Design review of a minibinder against large ribosomal subunit protein bL12

Target, bacterial large ribosomal subunit protein bL12: MGDVAGVMNGVKGLSDEERSQVVLETIASGSVIWLSNLKKQFETKFGVTAAVAMAAGPAAAGPAAAAAPEAPTSFDVILEPSTPDKKIGVIKVVRTMTDLGLKEAKQLVDEAPKTLKTGLSKEDAEKVKKEIEAAGGVCKIKGS

Starting minibinder, 86 residues: SHLSPSEQLKLLIRIFAKVAKAWVKAMKNAKNKKIKREFEEGAELVEELYQYVEKKPFSDEQLAQIGSNMLDLLIEMRALIEKYNQ

Predicted complex (target, then binder):
């Protein structure tokens, strides 16, 4: 029975504890799609900006065939500490960039400052930095 | 009386943490140890966020971001349940 009006009438007669339990059970039974829609509604209601990694192309394409013999060839990205409210977003991006599991990625974020990636081109290092910053994290690029 | 936005967010965050715990408990006898471990790790992270909310004040904007991140974790955990049952 998918009658929202009837369900809402029933909920009006419940104690605060009983209403909390109904909400818990409703969420716990939700499909991936249902939960994704709930997240969108939550973000709209509470004004959350979707802070996803902005996978914009390079701000400027590097010149092709340019010979630059003094150019640095390798860069490292150093992850800096994250606040609790940004931590999950940073962990998700770190998992995407590394082969780490959830526990290892969490540990890396918790123990920052830590080296996140090594041996990147300048272009790739800047891309990684932008993805971390889009998640609300902070990182630095160091020539290696 | 009527709940403030801050009180609504804290209630939802607590409920999200309880959902994660319920899923881990329901999966405690799961034969796939890797999936069981992944649920436990996700639930630990969700609980850590909930403990932060209990231990220090956050702005409404921060609470909303924490809640959104906890929902992302719940979505990932639910996807594992659906994959495991296939």
């Amino acid at each position: 029975m998918g009658d929202v009006a009837g369900v809402m009438n029933g909920v009006k007669g419940l104690s605060d504890e009983e209403r909390s339990q109904v909400v818990l059970e409703t969420i716990a039974s939700g499909s991936v799609i249902w939960l994704s829609n709930l997240k969108k509604q939550f973000e709209t209601k509470f004004g959350v900006t979707a802070a996803v990694a902005m996978a914009a192309g390079p701000a400027a394409a590097g010149p092709a065939a340019a010979a630059a013999p003094e150019a640095p060839t390798s860069f490292d990205v150093i992850l800096e500490p994250s606040t609790p409210d940004k931590k999950i977003g940073v962990i998700k991006v770190v998992r995407t960039m590394t082969d780490l599991g959830l526990k290892e990625a969490k540990q890396l974020v918790d123990e920052a400052p830590k080296t996140l990636k090594t041996g990147l081109s300048k272009e790739d290092a800047e891309k990684v930095k932008k993805e971390i910053e889009a998640a609300g994290g902070v990182c630095k690029i160091k020539g290696s | 009386s009527h709940l403030s936005p801050s009180e609504q967010l804290k209630l939802l965050i607590r409920i999200f943490a309880k959902v994660a715990k319920a899923w881990v408990k329901a999966m405690k006898n799961a034969k796939n140890k890797k999936i069981k471990r992944e649920f436990e790790e996700g639930a630990e992270l969700v609980e850590e966020l909930y403990q932060y909310v209990e231990k220090k004040p956050f702005s409404d904007e921060q609470l909303a971001q924490i809640g959104s991140n906890m929902l992302d974790l719940l979505i990932e955990m639910r996807a594992l349940i659906e994959k495991y049952n296939q």

All structures and binding outcomes here were predicted computationally, and none was measured in an experiment.

1. The first mutant was Leu11Val, in helix 1 of the binder, where the leucine only grazed target Ser20. Its predicted affinity came out even with that of the reference, meaning the best design so far, here the starting sequence. Valine made no stable target contact, while binder Trp23 picked up one with target Leu35. The leucine had probably contributed too little for its shortening to matter, and the change was not kept.

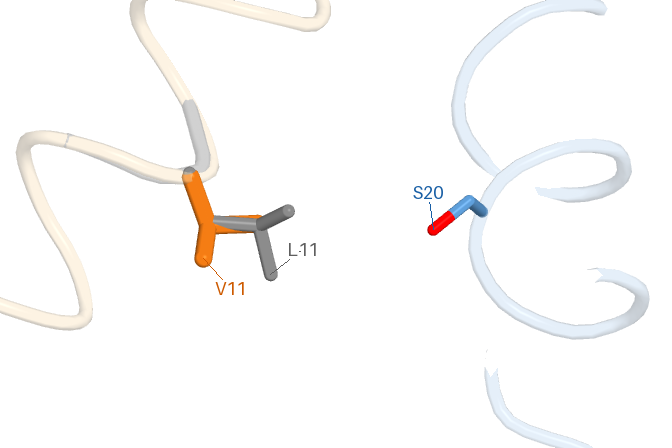
Leu11Val beside target Ser20, with the old side chain in gray, the new one in orange and target residues in blue. Here and below, any dashes link polar atoms that lie close in one sampled model; the text follows the consensus of the predictions, so the two can differ.

2. Trp23Tyr replaced a helix 1 tryptophan that lay against target Ala28 and hydrogen-bonded to its backbone. Under this change, predicted binding was essentially unaffected. Tyrosine kept the packing but lost the hydrogen bond. Elsewhere, binder Arg78 bonded to the Ala28 backbone and binder Arg37 formed a salt bridge with target Glu104, which may have compensated. The reference kept its tryptophan.

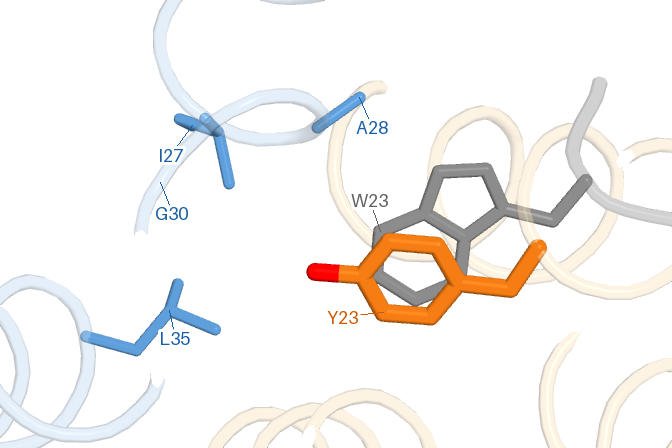
Trp23Tyr with target Ile27, Ala28, Gly30 and Leu35.

3. Glu41Val changed a helix 2 glutamate that rested against target Lys103 without forming a salt bridge. The mutant's engagement with the target intensified in the prediction, and it became the reference. Valine packed against target Leu102, Lys103 and Lys106, and binder Glu38 gained a hydrogen bond to the Leu102 backbone, although a few contacts elsewhere lapsed. A leucine and the hydrocarbon stems of two lysines offer a largely nonpolar surface, which probably suited valine better than a carboxylate.

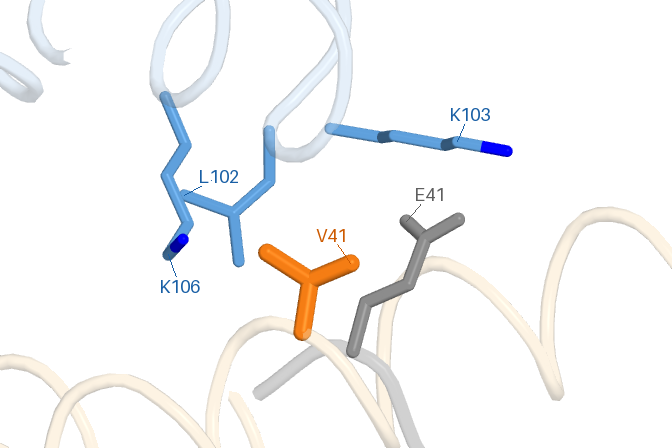
Glu41Val with target Leu102, Lys103 and Lys106.

4. Ser6Ala altered a serine early in helix 1 that had no lasting contact with the target. Predicted binding by the mutant resembled that of the reference. Alanine did not reach the target either, though binder Val19 regained a contact with target Leu24. The position appeared to lie outside the interface, and the change was dropped.

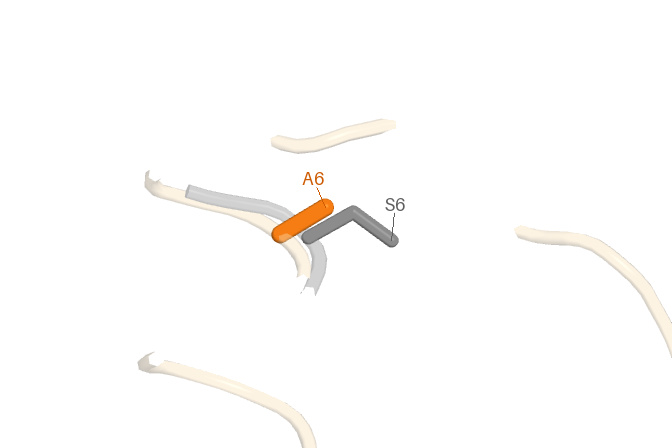
Ser6Ala, with no target residue near enough to be drawn.

5. Gln8Glu put a negative charge on a helix 1 residue that leaned on target Phe46. Bearing this change, the binder was predicted to hold the target with about the same strength. Glutamate maintained the Phe46 contact, presumably because it has nearly the same size and shape as glutamine. The reference stayed as it was.

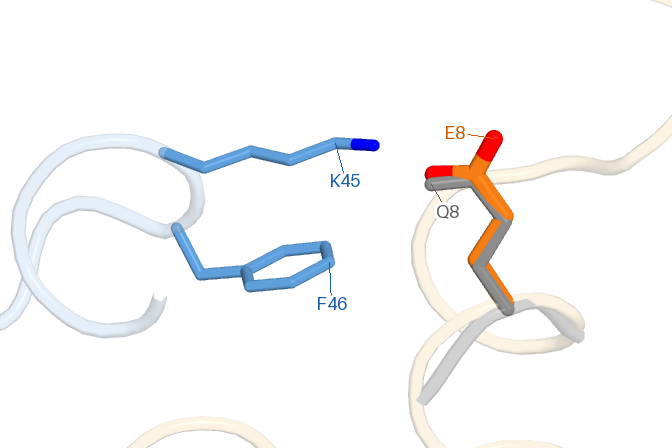
Gln8Glu with target Lys45 and Phe46.

6. Tyr52Ala removed an aromatic ring in helix 2 that lay against target Pro84 and Asp85. The mutant's predicted affinity came out ahead, and it took over as the reference, now carrying Glu41Val + Tyr52Ala. Alanine still touched Pro84, binder Leu49 now reached that proline too, and binder Leu45 gained a contact with target Ile88. Binder Glu38 lost its contacts with target Leu102. The smaller side chain may have let helix 2 settle more snugly against Pro84 and Ile88.

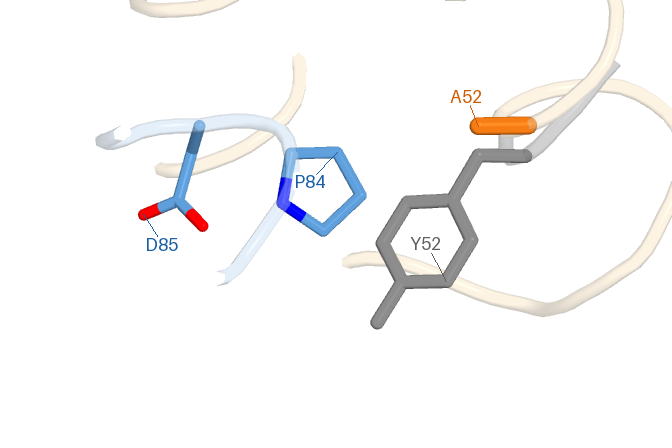
Tyr52Ala with target Pro84 and Asp85.

7. Arg78Glu reversed the charge of a helix 3 arginine that hydrogen-bonded to the backbone of target Gly30 and packed against Val32 and Leu35. Under this change, predicted binding was much worse, and the mutant was discarded. Glutamate still touched both hydrophobic residues, along with target Ser31, but the hydrogen bond was gone. Arginine can donate a hydrogen bond to a backbone carbonyl and a carboxylate cannot, which likely accounted for much of the loss.

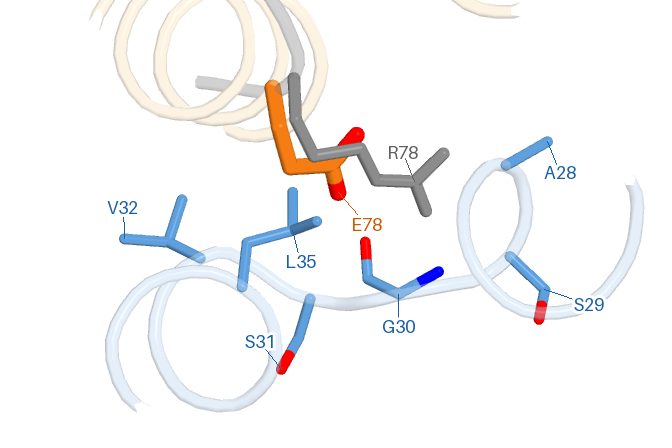
Arg78Glu with the target stretch from Ala28 to Val32, and Leu35.

8. Gln8Lys placed a positive charge on the helix 1 position that touched target Phe46. The mutant's modelled engagement with the target remained steady, and the glutamine was retained. Lysine made no consistent target contact. Since glutamate had kept the Phe46 contact and lysine lost it, with little effect either time, neither that contact nor the charge here seemed important.

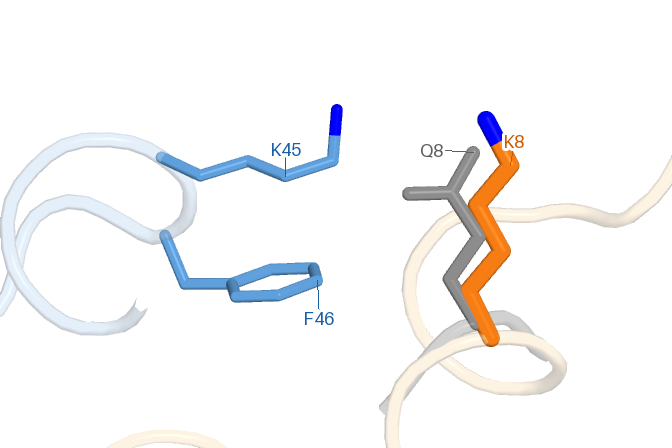
Gln8Lys with target Lys45 and Phe46.

9. Gln62Glu converted an amide to an acid in helix 3, where the glutamine sat against target Asp85. Predicted binding by the mutant trailed that of the reference, so it was set aside. Glutamate no longer held a contact with the target. Binder Gln65 also came away from Asp85, and binder Leu49 and Phe58 from target Pro84. Repulsion between the two carboxylates probably loosened this whole patch.

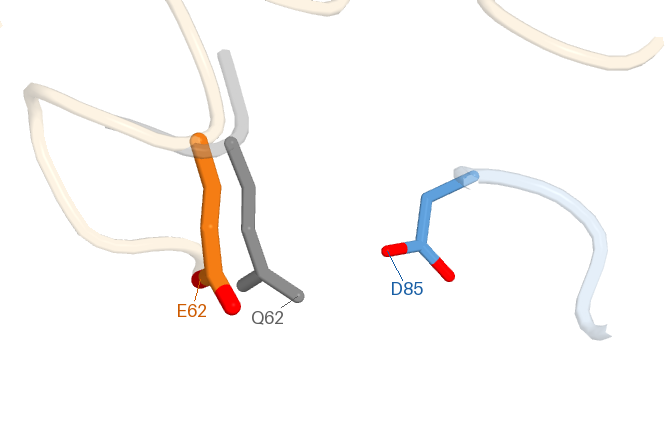
Gln62Glu with target Asp85.

10. Gly42Arg added a long side chain to helix 2, at a glycine that only brushed target Leu102. Bearing this change, the binder was predicted to bind more strongly, and Glu41Val + Gly42Arg + Tyr52Ala became the reference. The arginine packed against Leu102, and binder Leu45 gained a contact with the same residue. It also came close to the like charge of target Arg95, so charge pairing was an unlikely explanation. More plausibly, its hydrocarbon stem filled space beside Leu102, and replacing glycine may also have steadied the helix.

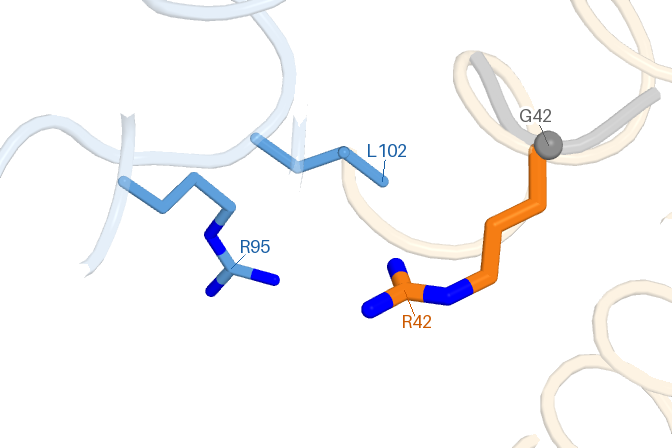
Gly42Arg with target Arg95 and Leu102.

11. Leu71Phe enlarged a helix 3 residue that packed against target Lys39 and Phe42. The mutant's predicted affinity came out level with that of the reference. The ring kept both contacts and extended to target Leu35 and Leu38, but binder Phe16 and Ser68 lost touch with target Phe42. The added packing seemed to come at its neighbours' expense, and the change was not adopted.

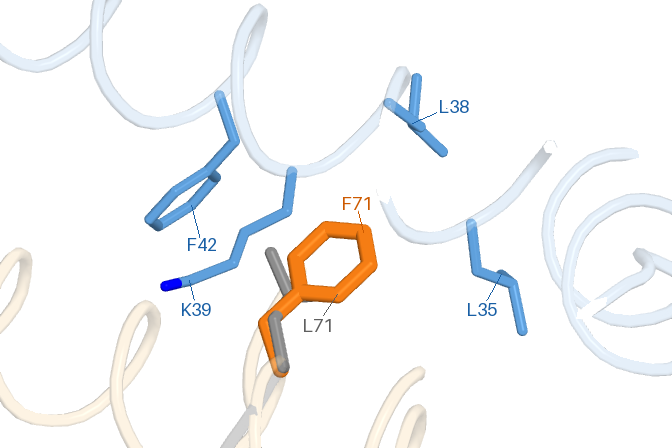
Leu71Phe with target Leu35, Leu38, Lys39 and Phe42.

12. Lys18Glu reversed the charge of a helix 1 lysine lying against target Leu24. Under this change, computed binding was much the same, and the lysine stayed. Glutamate packed on Leu24 as well. The contact probably relied on the methylene groups that both side chains share, leaving the charge at the tip with little role.

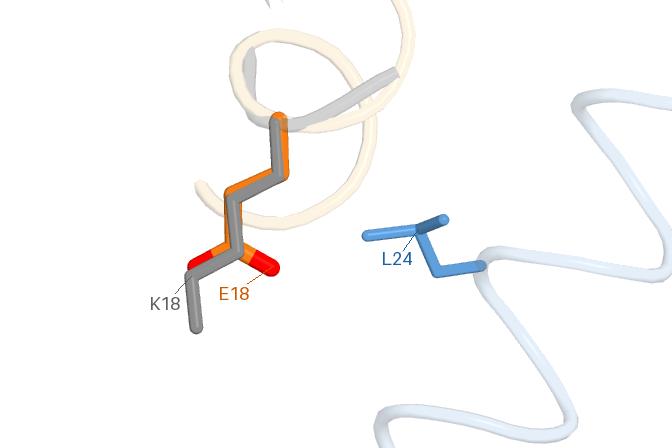
Lys18Glu with target Leu24.

13. Glu82Pro changed a glutamate near the end of helix 3 that touched target Val32 and hydrogen-bonded to its backbone. The mutant's engagement with the target held steady in the prediction. Proline lost both interactions, which suggested that they were worth little. So close to the end of the chain, its tendency to break a helix may also have cost little. The reference was unchanged.

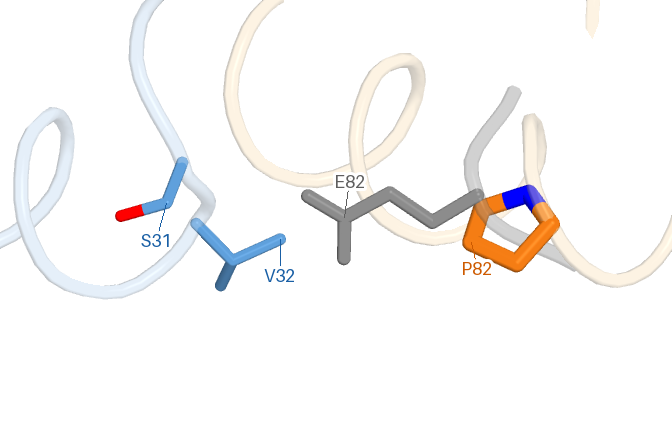
Glu82Pro with target Ser31 and Val32.

14. Leu73Lys introduced a charge in helix 3, at a leucine that made only marginal contact with target Ile88 in the reference. Predicted binding by the mutant fell far behind, and it was rejected. Lysine found no stable partner, and the binder shifted on the target, with binder Val41 leaving target Leu102 and Lys103. The leucine's slight contact could not explain so large a loss. It may instead have helped hold the binder's helices together, a role that a charged residue would fill poorly.

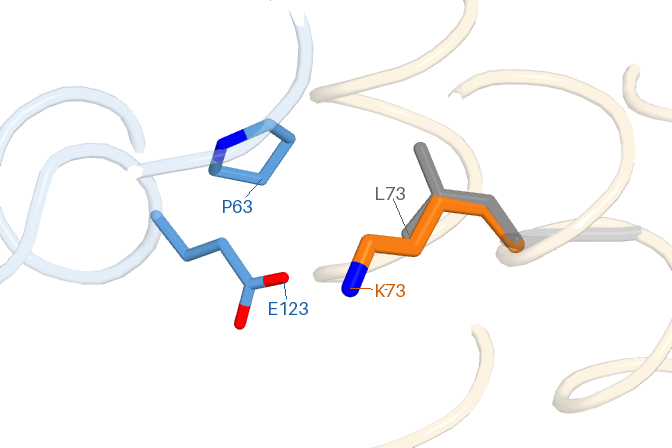
Leu73Lys, with the reference binder overlaid on the mutant's pose and target Pro63 and Glu123 drawn.

15. Ala79Ser added a hydroxyl to a helix 3 alanine that just reached target Val32. Bearing this change, the binder had about the same predicted binding strength. Serine touched Val32 just as lightly, so this edge position apparently accepted either small residue. The alanine was kept.

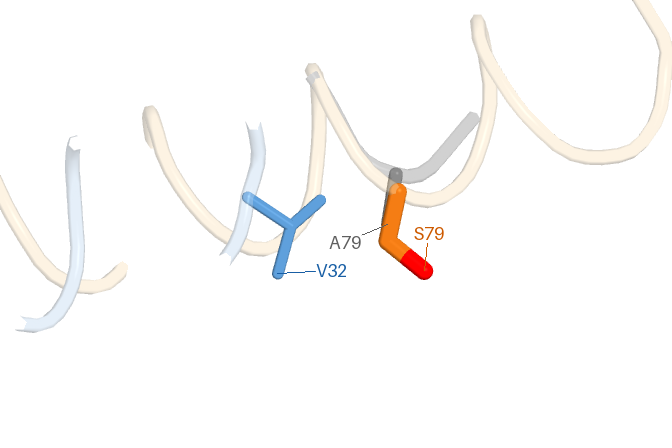
Ala79Ser with target Val32.

16. Leu11Phe placed an aromatic ring at the helix 1 position that skimmed target Ser20. The mutant's predicted affinity came out even with that of the reference, and the change was not carried forward. Phenylalanine packed against target Ser20 and Val23. Together with the earlier valine mutant, this suggested a peripheral site where neither losing nor adding contact counted for much.

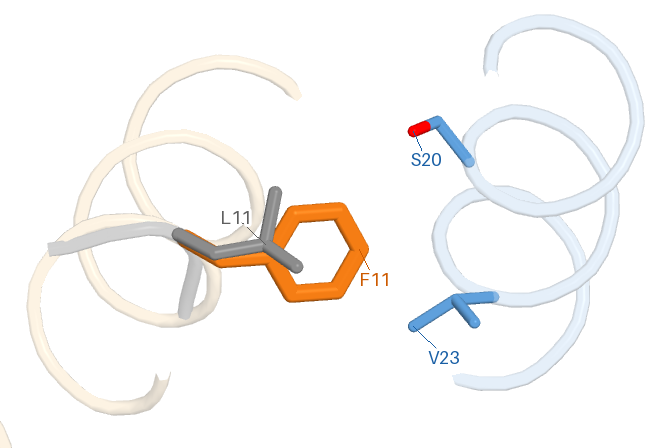
Leu11Phe with target Ser20 and Val23.

17. Glu48Phe replaced a helix 2 glutamate that formed salt bridges with target Lys87 and Lys106, while also lying near the like charge of Asp110. Under this change, predicted binding was far worse, and the glutamate was retained. Phenylalanine made no lasting target contact, and the binder moved to a different pose. Binder Val41, Arg42 and Leu45 lost contacts with target Lys103, Leu102 and Lys106, respectively. The salt bridges had probably anchored helix 2, and an uncharged ring could not replace them.

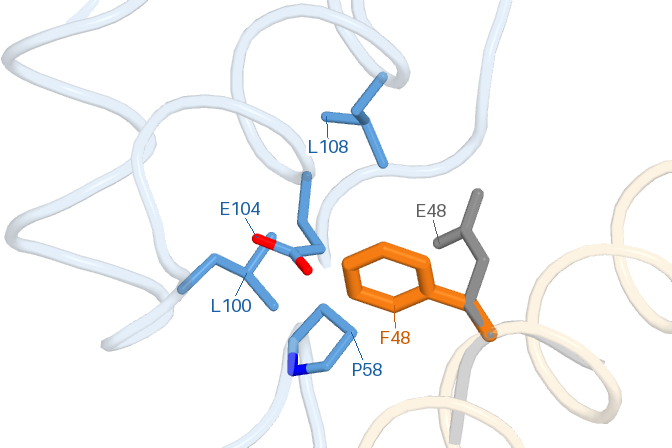
Glu48Phe, with the reference binder overlaid on the mutant's pose and target Pro58, Leu100, Glu104 and Leu108 drawn.

18. Leu45Trp enlarged a helix 2 leucine nestled against target Ile88, Leu102 and Lys106. The mutant's predicted engagement with the target faded sharply, and it was not kept. Tryptophan held those contacts and added target Ile91, but binder Glu48 lost its salt bridge to target Lys87, and binder Ile66 came off target Pro84. The indole was probably too bulky for the site and pushed neighbouring contacts apart.

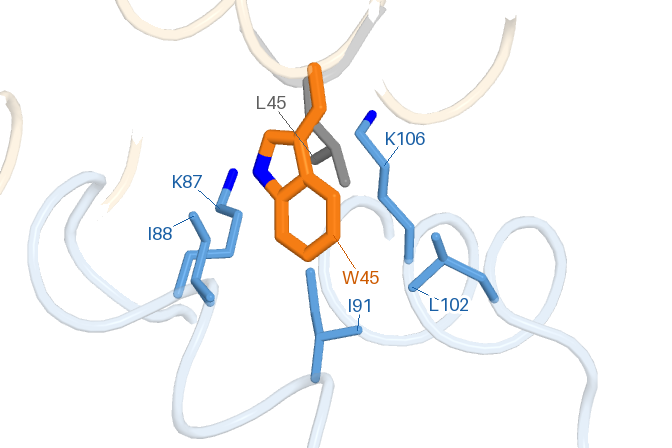
Leu45Trp with target Lys87, Ile88, Ile91, Leu102 and Lys106.

The best design overall was Glu41Val + Gly42Arg + Tyr52Ala, with all three changes in helix 2. Its predicted binding was far better than that of the starting design, and its interface was modelled with confidence.

Final sequence: SHLSPSEQLKLLIRIFAKVAKAWVKAMKNAKNKKIKREFEVRAELVEELYQAVEKKPFSDEQLAQIGSNMLDLLIEMRALIEKYNQ

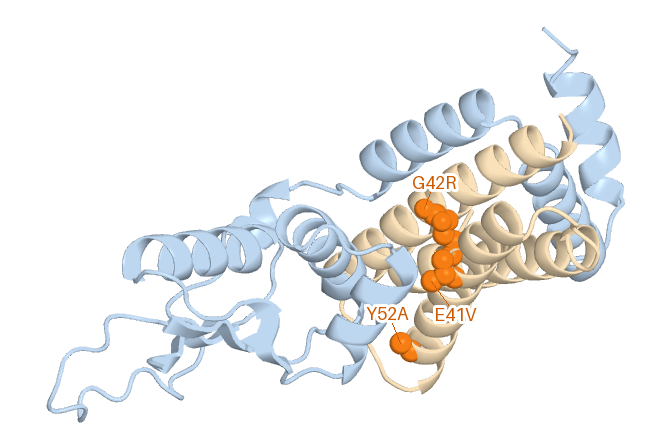
The whole final complex, with the target in pale blue, the binder in pale orange and the side chains that differ from the start as orange spheres.

The predictions favored a binder that covered two regions of bL12. In the first, binder Leu9, Leu12, Ile15, Phe16 and Val19 lay over a hydrophobic surface formed by target Val23, Leu24, Ile27, Ala28, Phe42 and Phe46. Binder Asp72 bridged the regions by pairing with target Lys39 and Lys92. None of these binder positions was varied, so their importance was inferred from contacts alone. At position 78, the predictions strongly favored arginine, probably as a hydrogen bond donor to the target Gly30 backbone.

All the predicted gains came in the second region, around target Pro84, Ile88 and Leu102. The favored binder residues were a compact nonpolar one at 41, one long enough to pack against Leu102 at 42, leucine at 45 and a small one at 52. The predictions also favored an acid at 48 to pair with target Lys87 and Lys106, a neutral amide at 62 beside target Asp85, and a hydrophobic residue at 73. They argued against acids at 62 and 78, lysine at 73, and bulky aromatics at 45 and 48. Binder positions 6, 8, 11, 18, 23, 71, 79 and 82 tolerated the changes tried, and extra contacts brought no predicted benefit where they displaced existing ones.